Worked problems on a minibinder for a pyridoxamine 5'-phosphate oxidase family protein

The target is a pyridoxamine 5'-phosphate oxidase family protein from Actinomadura nitritigenes, and the sequence used may be one domain of it. Many members of this family bind a flavin cofactor.

Target sequence: MTTGLQILDTDACLTLLRSVAVGRIAWATDDGTASILPVNFILDGTTLVFTTAPGSKTDAIQARRPLTLEADDLEPALRTAWSVIATGPAEIVTDPAEIQRLKTLPLAPWVSSPKPFFVRLTPEKITGRRIPLHPGGVTTEHIDPGGEPT

The binder is a minibinder of 68 residues, whose first and third helices supply most of the interface.

Starting binder sequence: SKEEEKESYKEQIEILIEKIIELIATILENNPNDSPGEIAAKAIGNPLAPKILYYIELLKEAIELYLQ

Predicted structure:
């Protein structure tokens, strides 16, 4: 039975996170607003790894502020979508062996950086929701010389 | 109506098959020197392979809904 919005369990959320390469990292700033920036990420086991340049993201990690990663995907042709939010502590990766291993992963940043930091977010809370397949979800432009709407 | 619902799911199946084929073709074009075995061995690391798996899960769902 589908009722519109599905609430996803943790395993479904992790599976969906593997299917995309770009998400958004969010954190609270000192002025009471949230900062949100896109990142390339990968799921390494059950943790989320992304790269970042020095800046306010790294300041929030060093201040031990929790980070939230959001990822989503839309399929406009089918009007189906999902969104996953993972929140937890994050650490800058400093172990040289781990840095070398992470360099072999397919993290393809949108903008090259000469010396990116690797950040590992360990989710303590993962939530997700999905708009499942449904009748009338198709958004095809149909051109039929004798077409009859029904 | 139930007939209109079945036709919608049939169309969704066709769209998903097309998307899967397009992604496979893109992976092959982006890896012209890799054999299919080398591409398969790198599937976890290939940025498009997880998307193909997602589409396969959607395809299974559409087929189940069509057969109901």
């Amino acid at each position: 039975m589908t009722t519109g919005l599905q609430i996803l369990d943790t395993d479904a959320c992790l599976t969906l996170l593997r299917s995309v390469a770009v998400g958004r990292i969010a954190w609270a700033t000192d002025d009471g607003t949230a900062s949100i920036l896109p990142v390339n990420f990968i799921l390494d086991g059950t943790t989320l790894v992304f790269t970042t340049a020095p800046g306010s993201k790294t300041d929030a990690i060093q201040a031990r502020r929790p980070l939230t990663l959001e990822a989503d995907d839309l399929e406009p042709a089918l009007r189906t979508a999902w969104s996953v939010i993972a929140t937890g502590p994050a650490e800058i990766v400093t172990d040289p062996a781990e840095i070398q291993r992470l360099k072999t992963l397919p993290l393809a940043p949108w903008v090259s950086s000469p010396k990116p930091f690797f950040v590992r977010l360990t989710p303590e809370k993962i939530t997700g929701r999905r708009i499942p397949l449904h009748p009338g979800g198709v958004t095809t432009e149909h051109i039929d010389p004798g077409g009859e709407p029904t | 109506s139930k007939e209109e619902e079945k036709e919608s799911y049939k169309e969704q199946i066709e769209i998903l098959i097309e998307k899967i084929i397009e992604l496979i073709a893109t992976i092959l074009e982006n890896n012209p020197n890799d054999s299919p075995g080398e591409i398969a061995a790198k599937a976890i690391g290939n940025p498009l392979a997880p998307k193909i798996l997602y589409y396969i899960e959607l395809l299974k769902e559409a087929i189940e809904l069509y057969l109901q």

The site on the target is mixed. L78 and V138 offer greasy surface, with L133, H134 and P135 close by. D73 and E75 are acidic, R18 and R130 are basic, and L16 and W82 form another nonpolar patch. On the starting binder, helix 1 lies along L78, V138, H134 and P135, while helix 3 reaches R18, S19, D73, E75, W82 and R130.

Structures and outcomes alike are computed: a structure prediction model judges each change in binding, and nothing here is measured in the lab. Each candidate is compared with the parent, meaning the best design so far. A candidate predicted to be better becomes the next parent; otherwise the parent stays.

Problem. The first candidate carries L to F at position 16 in helix 1 and Y to H at position 55 in helix 3. Should it be considered a downgrade from the parent?

Solution. Yes, a predicted downgrade, and the parent stays. In the parent, the binder's L16 packs on the target's L78, and its Y55 hydrogen-bonds to and packs against E75. With both edits the model no longer settles on a binding arrangement, so there are no new contacts to read. The larger aromatic ring at 16 may fit poorly against L78, but the two edits cannot be separated.

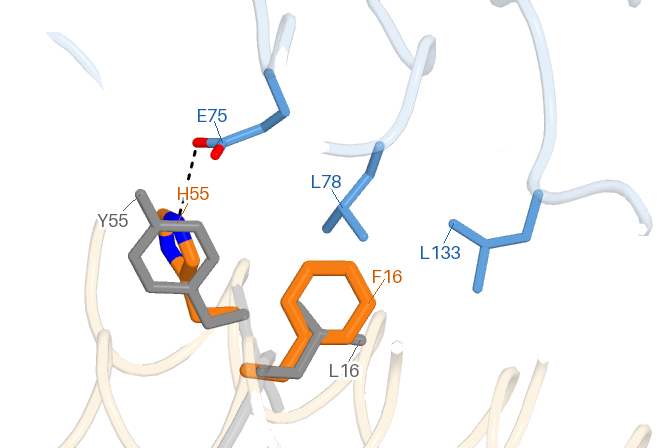
Close-up of L to F at position 16 and Y to H at position 55, with the old side chains in gray, the new ones in orange, and the target's E75, L78 and L133 in blue. In every panel, a dashed line is a polar contact in that particular model; the description keeps to bonds found in a majority of the models.

Problem. Two helix 3 edits come together: K to V at position 51 and E to L at position 61. Is this a gain-of-affinity change?

Solution. No, predicted affinity falls by a large margin, and the parent stays. The binder's K51 forms salt bridges with the target's D73 and E75. Its E61 forms one with R130 and also touches L133. Both edits replace a charged side chain with a greasy one, so neither can keep its salt bridge. That loss is a likely reason for the collapse of the modelled pose, though the share of each edit is unknown.

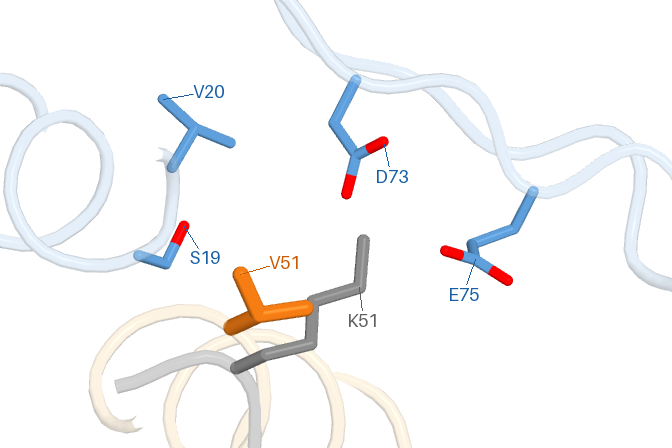
Close-up of K to V at position 51, laid onto the earlier design's pose, with the target's S19, V20, D73 and E75.

Problem. The next candidate has E to A at position 11 in helix 1 and Y to L at position 55 in helix 3. Are the edits harmful or helpful to the complex?

Solution. Neither; the prediction is roughly neutral, and the parent stays. At 11, alanine still packs on the target's V138, as glutamate did. At 55, leucine loses the hydrogen bond to E75 and keeps only a faint contact there. The binder's I15 gains packing on A77, which may offset part of that loss. A small nonpolar residue at 11 seems tolerable beside a valine.

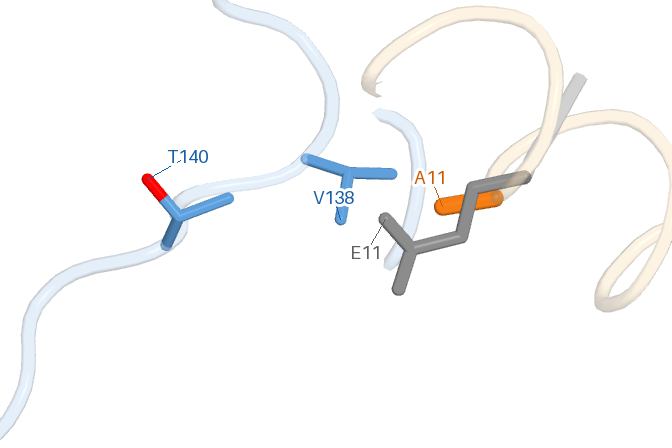
Close-up of E to A at position 11, with the target's V138 and T140.

Problem. Now K becomes L at position 19 in helix 1, and G becomes N at position 45 in a loop. Would this candidate be preferred over the parent for engaging the target?

Solution. Yes, it is predicted to bind better, and it becomes the new parent. The binder's K19 had a salt bridge with the target's E75; L19 gives that up and packs against E75 instead. N45, like the glycine before it, makes only slight contact with P106. The contacts do not explain the gain, since a charge pair is lost and little visible replaces it. Nor can the credit be assigned to either edit.

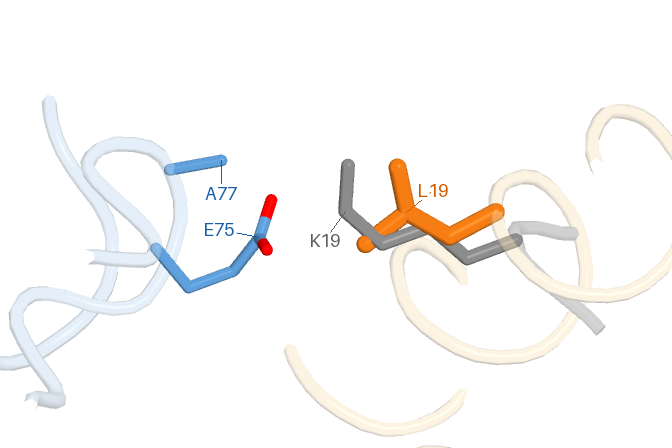
Close-up of K to L at position 19, with the target's E75 and A77.

Problem. The new parent receives L to F at position 16 in helix 1 and L to Q at position 65 near the end of helix 3. Is it correct to say that this candidate outperforms the parent?

Solution. Incorrect; it is predicted to do far worse, and the parent stays. The binder's L16 packs on the target's L78, while L65 only grazes L133. After the edits the model finds no dependable pose. Phenylalanine at 16 again accompanies a loss, which fits the idea that its bulk is unwelcome there. Yet it has a different partner each time, and Q65 also puts a polar group near a leucine.

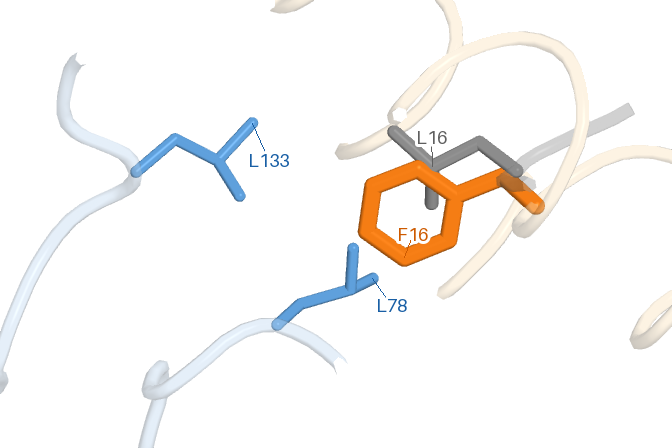
Close-up of L to F at position 16, with the target's L78 and L133.

Problem. In helix 3, P becomes R at position 50 and Y becomes F at position 54. Should this candidate be considered a downgrade from the parent?

Solution. Yes, a large predicted downgrade, and the parent stays. The binder's P50 packs on the target's R18 and S19, and its Y54 packs on L16 and W82. The edited complex has no reliable modelled arrangement. Arginine at 50 brings a positive charge close to the target's own R18, so repulsion is a plausible cause. Tyrosine to phenylalanine removes only a hydroxyl, but its effect is not isolated.

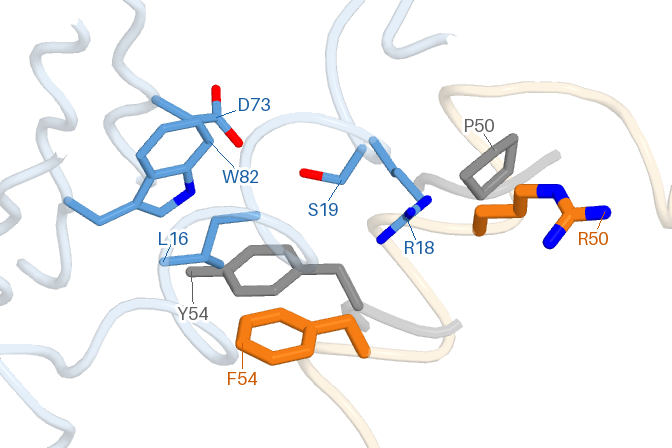
Close-up of Y to F at position 54 and P to R at position 50, laid onto the earlier design's pose, with the target's L16, R18, S19, D73 and W82.

Problem. K becomes R at position 51 and Y becomes A at position 55, both in helix 3. Is this a gain-of-affinity change?

Solution. No, predicted affinity drops, and the parent stays. The binder's K51 pairs with the target's D73, and R51 pairs with both D73 and E75. Y55, however, hydrogen-bonds to E75, and A55 makes no lasting contact. In helix 1, S8 moves its hydrogen bond from the backbone of P135 to that of G136 and stops packing on P135, while L19 loses its packing on E75. The extra salt bridge apparently does not make up for these losses.

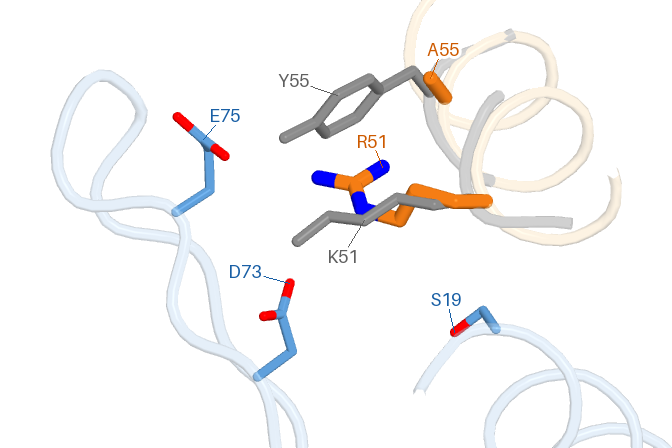
Close-up of K to R at position 51 and Y to A at position 55, with the target's S19, D73 and E75.

Problem. Two helix 1 glutamates become lysines: E to K at position 11 and E to K at position 18. Are the edits harmful or helpful to the complex?

Solution. Helpful, by prediction, and this candidate becomes the new parent. The binder's K11 packs on the target's V138 just as E11 did, and position 18 has no steady contact before or after. The contact list therefore does not explain the gain. One possible reading is that trading negative for positive charge suits a site containing the acidic D73 and E75, but which lysine matters is unknown.

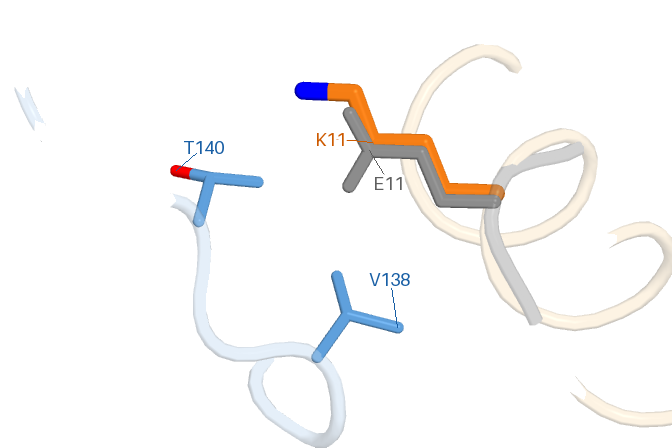
Close-up of E to K at position 11, with the target's V138 and T140.

Problem. Q becomes N at position 12 in helix 1, and A becomes I at position 62 in helix 3. Would this candidate be preferred over the parent?

Solution. No, the parent is predicted to bind far better, and it stays. The binder's Q12 packs on the target's L78 and V138, and its side chain hydrogen-bonds to the backbone of H134. A62 only brushes L133. With the edits, no trustworthy pose remains. Asparagine has the same amide group on a shorter side chain, so it may not reach as well; the bulkier I62 could also contribute.

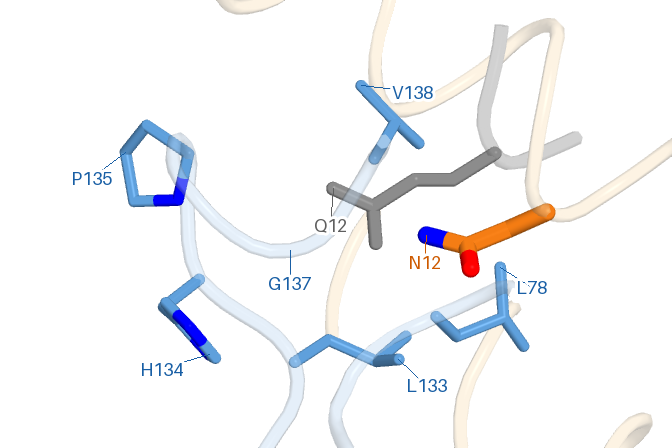
Close-up of Q to N at position 12, laid onto the earlier design's pose, with the target's L78, L133, H134, P135, G137 and V138.

Problem. Helix 1 takes Q to W at position 12 and L to N at position 19. Is it correct to say that this candidate outperforms the parent?

Solution. Incorrect; it is predicted to do far worse, and the parent stays. The binder's W12 packs on the target's L78, L133, H134 and P135, but loses V138 and the hydrogen bond to the backbone of H134. N19 keeps only a weak touch on E75. S8 also loses its contacts with P135, and Y9 its packing on H134. The large ring probably crowds its neighbors, so a broader contact surface does not bring a better prediction.

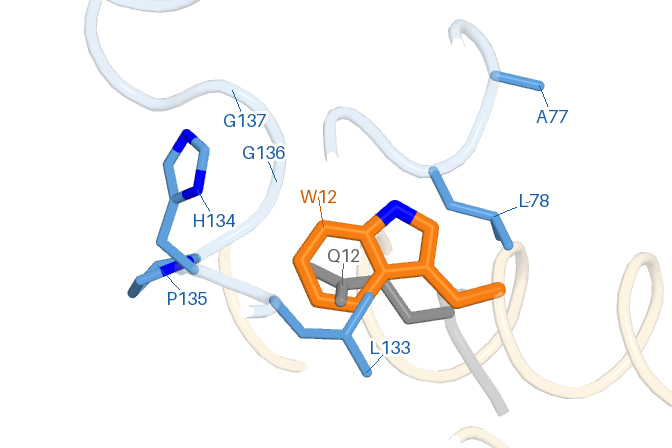
Close-up of Q to W at position 12, with the target's A77, L78, L133, H134, P135, G136 and G137.

Problem. In helix 3, Y becomes H at position 55 and E becomes D at position 61. Should this candidate be considered a downgrade from the parent?

Solution. Yes, a predicted downgrade, and the parent stays. The binder's E61 has a salt bridge with the target's R130 and packs on L133; D61 hardly reaches either. H55 likewise loses the hydrogen bond to E75. Aspartate keeps the negative charge but is shorter, which probably explains the weaker contact at 61. Both positions lose ground, so the blame is shared.

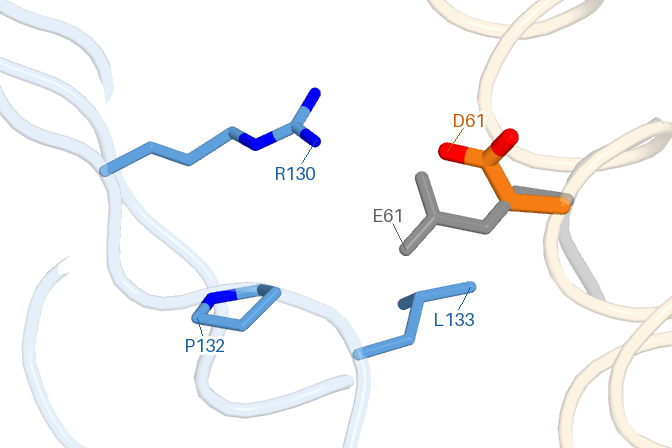
Close-up of E to D at position 61, with the target's R130, P132 and L133.

Problem. Helix 1 takes E to A at position 5 and Q to L at position 12. Is this a gain-of-affinity change?

Solution. No, predicted affinity falls by a large margin, and the parent stays. The binder's A5 no longer packs on the target's P135. L12 keeps L78 but loses V138 and the hydrogen bond to the backbone of H134, which a leucine side chain cannot make. The whole pose shifts: S8 and Y9 lose contacts with P135 and H134, while K11 gains L78, K51 gains S19 and Y54 gains a hydrogen bond to R130. These new contacts do not rescue the prediction.

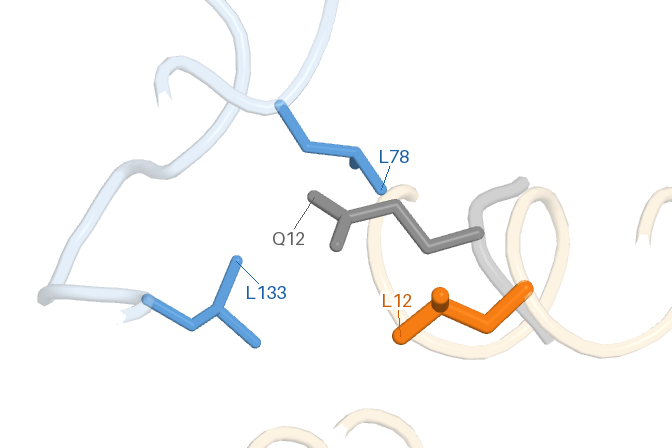
Close-up of Q to L at position 12, with the old binder laid onto the new pose, and the target's L78 and L133.

Problem. A single edit is made at the start of helix 3: P to H at position 50. Is it harmful or helpful to the complex?

Solution. Helpful, with a large predicted gain, and this candidate becomes the new parent. The binder's P50 packs on the target's S19, and H50 packs on both R18 and S19. Nearby, N45 now packs on I42 and P106, and P47 packs on S19. Because the edit is alone, the gain belongs to it. Histidine offers a flat, polar ring and is often uncharged, so it may sit beside R18 more easily than an arginine would.

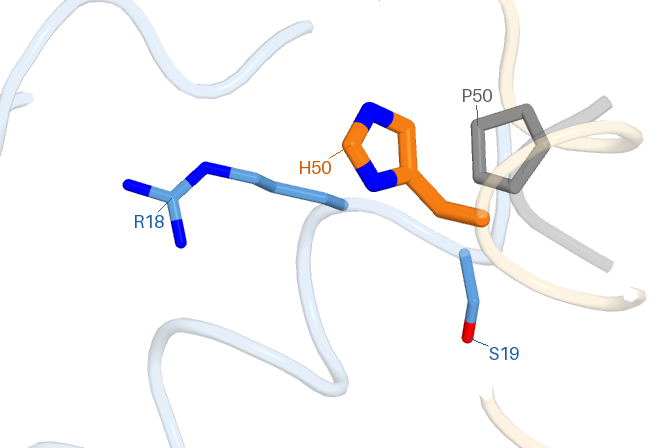
Close-up of P to H at position 50, with the target's R18 and S19.

Problem. Y becomes H at position 9 in helix 1, and N becomes A at position 45 in the loop. Would this candidate be preferred over the parent?

Solution. No, the parent is predicted to bind better, and it stays. The binder's Y9 packs on the target's H134 and P135; H9 keeps only P135. N45 packs on I42 and P106; A45 keeps only P106. Q12, I15 and Y54 pick up packing on L133, V138 and R130, but Y55 stops packing on E75. Both new side chains are smaller, which fits their narrower contacts.

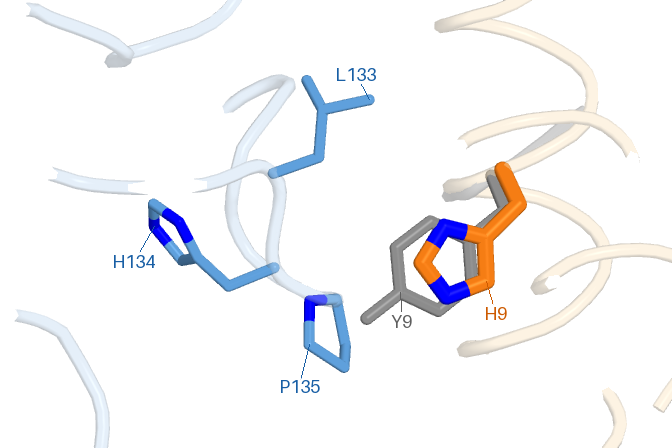
Close-up of Y to H at position 9, with the target's L133, H134 and P135.

Problem. Helix 1 takes E to K at position 4 and L to V at position 16. Is it correct to say that this candidate outperforms the parent?

Solution. Incorrect; it is predicted to do far worse, and the parent stays. The binder's E4 barely meets the target's T140, whereas L16 packs on L78. The model offers no dependable pose for the edited pair. Valine is smaller than leucine and may fill the space against L78 less well, but the charge reversal at 4 could matter too.

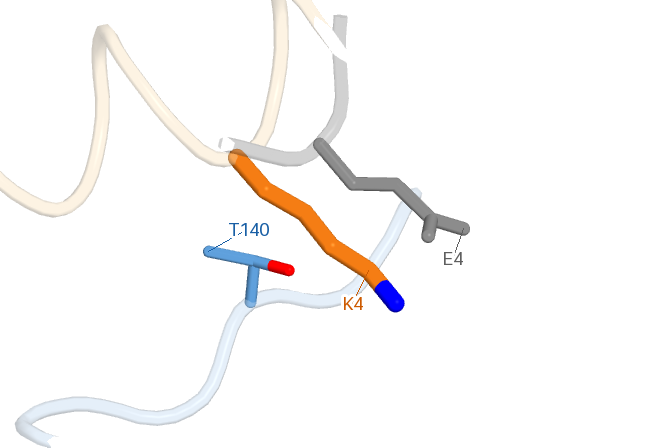
Close-up of E to K at position 4, laid onto the earlier design's pose, with the target's T140.

Problem. Neighboring helix 1 positions change: K to M at position 11 and Q to R at position 12. Should this candidate be considered a downgrade from the parent?

Solution. Yes, a predicted downgrade, and the parent stays. The binder's K11 packs on the target's V138, but M11 has no steady contact. R12 hydrogen-bonds to the backbone of both L78 and H134 and still packs on L78, yet it loses V138. S8 loses its packing on P135, and L19 its packing on E75. The added hydrogen bond seems not to repay the lost packing.

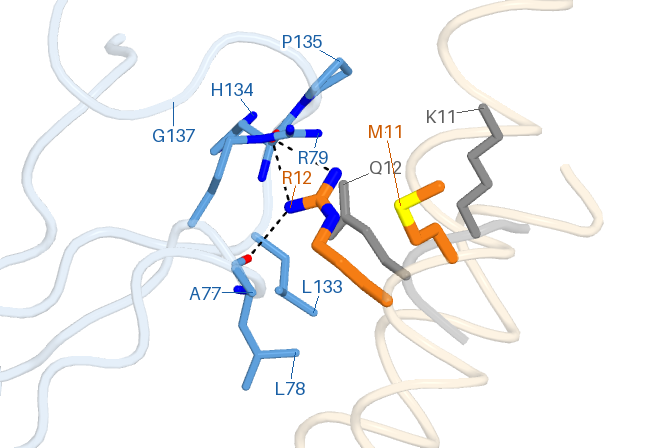
Close-up of Q to R at position 12 and K to M at position 11, with the target's A77, L78, R79, L133, H134, P135 and G137.

Problem. K becomes N at position 11 in helix 1, and K becomes L at position 51 in helix 3. Is this a gain-of-affinity change?

Solution. No, predicted affinity is reduced, and the parent stays. The binder's N11 still packs on the target's V138. L51 packs on S19 but gives up the salt bridge with D73, because leucine carries no charge. That lost pairing is the clearest change in the contacts, though the swap at 11 may also play a part.

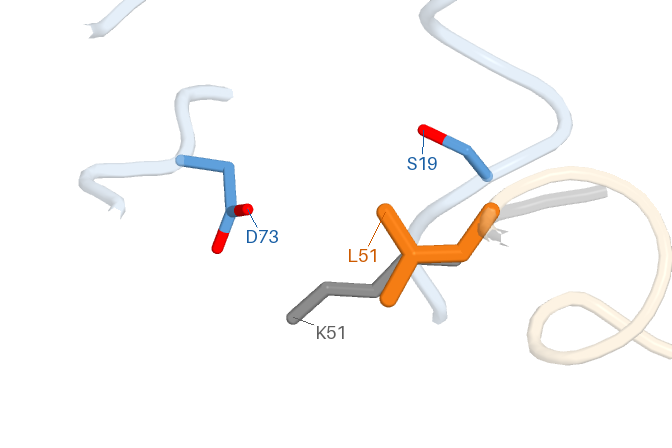
Close-up of K to L at position 51, with the target's S19 and D73.

The overall best is therefore the parent established by P to H at position 50. It also carries K to L at 19, G to N at 45, and E to K at 11 and 18. It is predicted to bind far better than the starting design, with a confidently modelled interface.

Final binder sequence: SKEEEKESYKKQIEILIKLIIELIATILENNPNDSPGEIAAKAINNPLAHKILYYIELLKEAIELYLQ

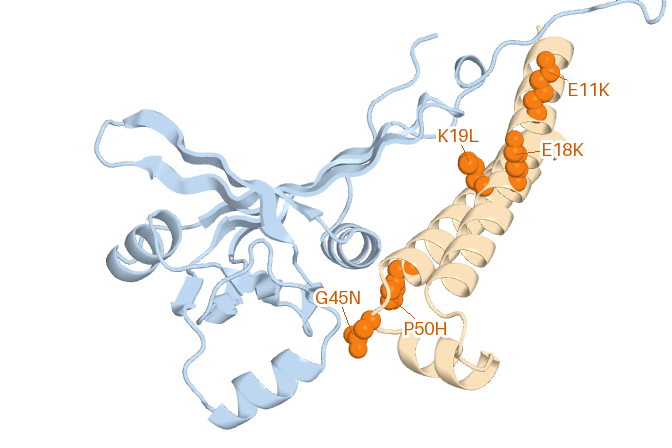
The whole final complex, with the target in pale blue, the binder in pale orange, and the side chains that differ from the start shown as orange spheres.

What does this target want from a binder? Along helix 1, the predictions favor leucine at 16 against the target's L78; phenylalanine and valine both accompany losses. They favor glutamine at 12, which combines packing on L78 and V138 with a hydrogen bond to the backbone of H134. Asparagine, tryptophan, leucine and arginine all fare worse there, always alongside another edit. Tyrosine at 9 covers H134 and P135 more fully than histidine. Lysine at 11 and leucine at 19 belong to predicted gains, but neither is proven alone.

Along helix 3, the predictions favor a positive charge at 51 facing D73 and a glutamate at 61 facing R130. Greasy replacements forfeit those salt bridges, and aspartate at 61 appears too short. Tyrosine at 55 suits E75, although leucine there came out neutral in one pairing. Histidine at 50, beside R18 and S19, has the clearest support because it was tested alone; arginine there is best avoided. Asparagine at 45 gives useful loop contact with I42 and P106.

The broader lesson is to match charge to charge, keep side chains the right length, and not count contacts alone: several candidates gain a contact and are still predicted to bind worse.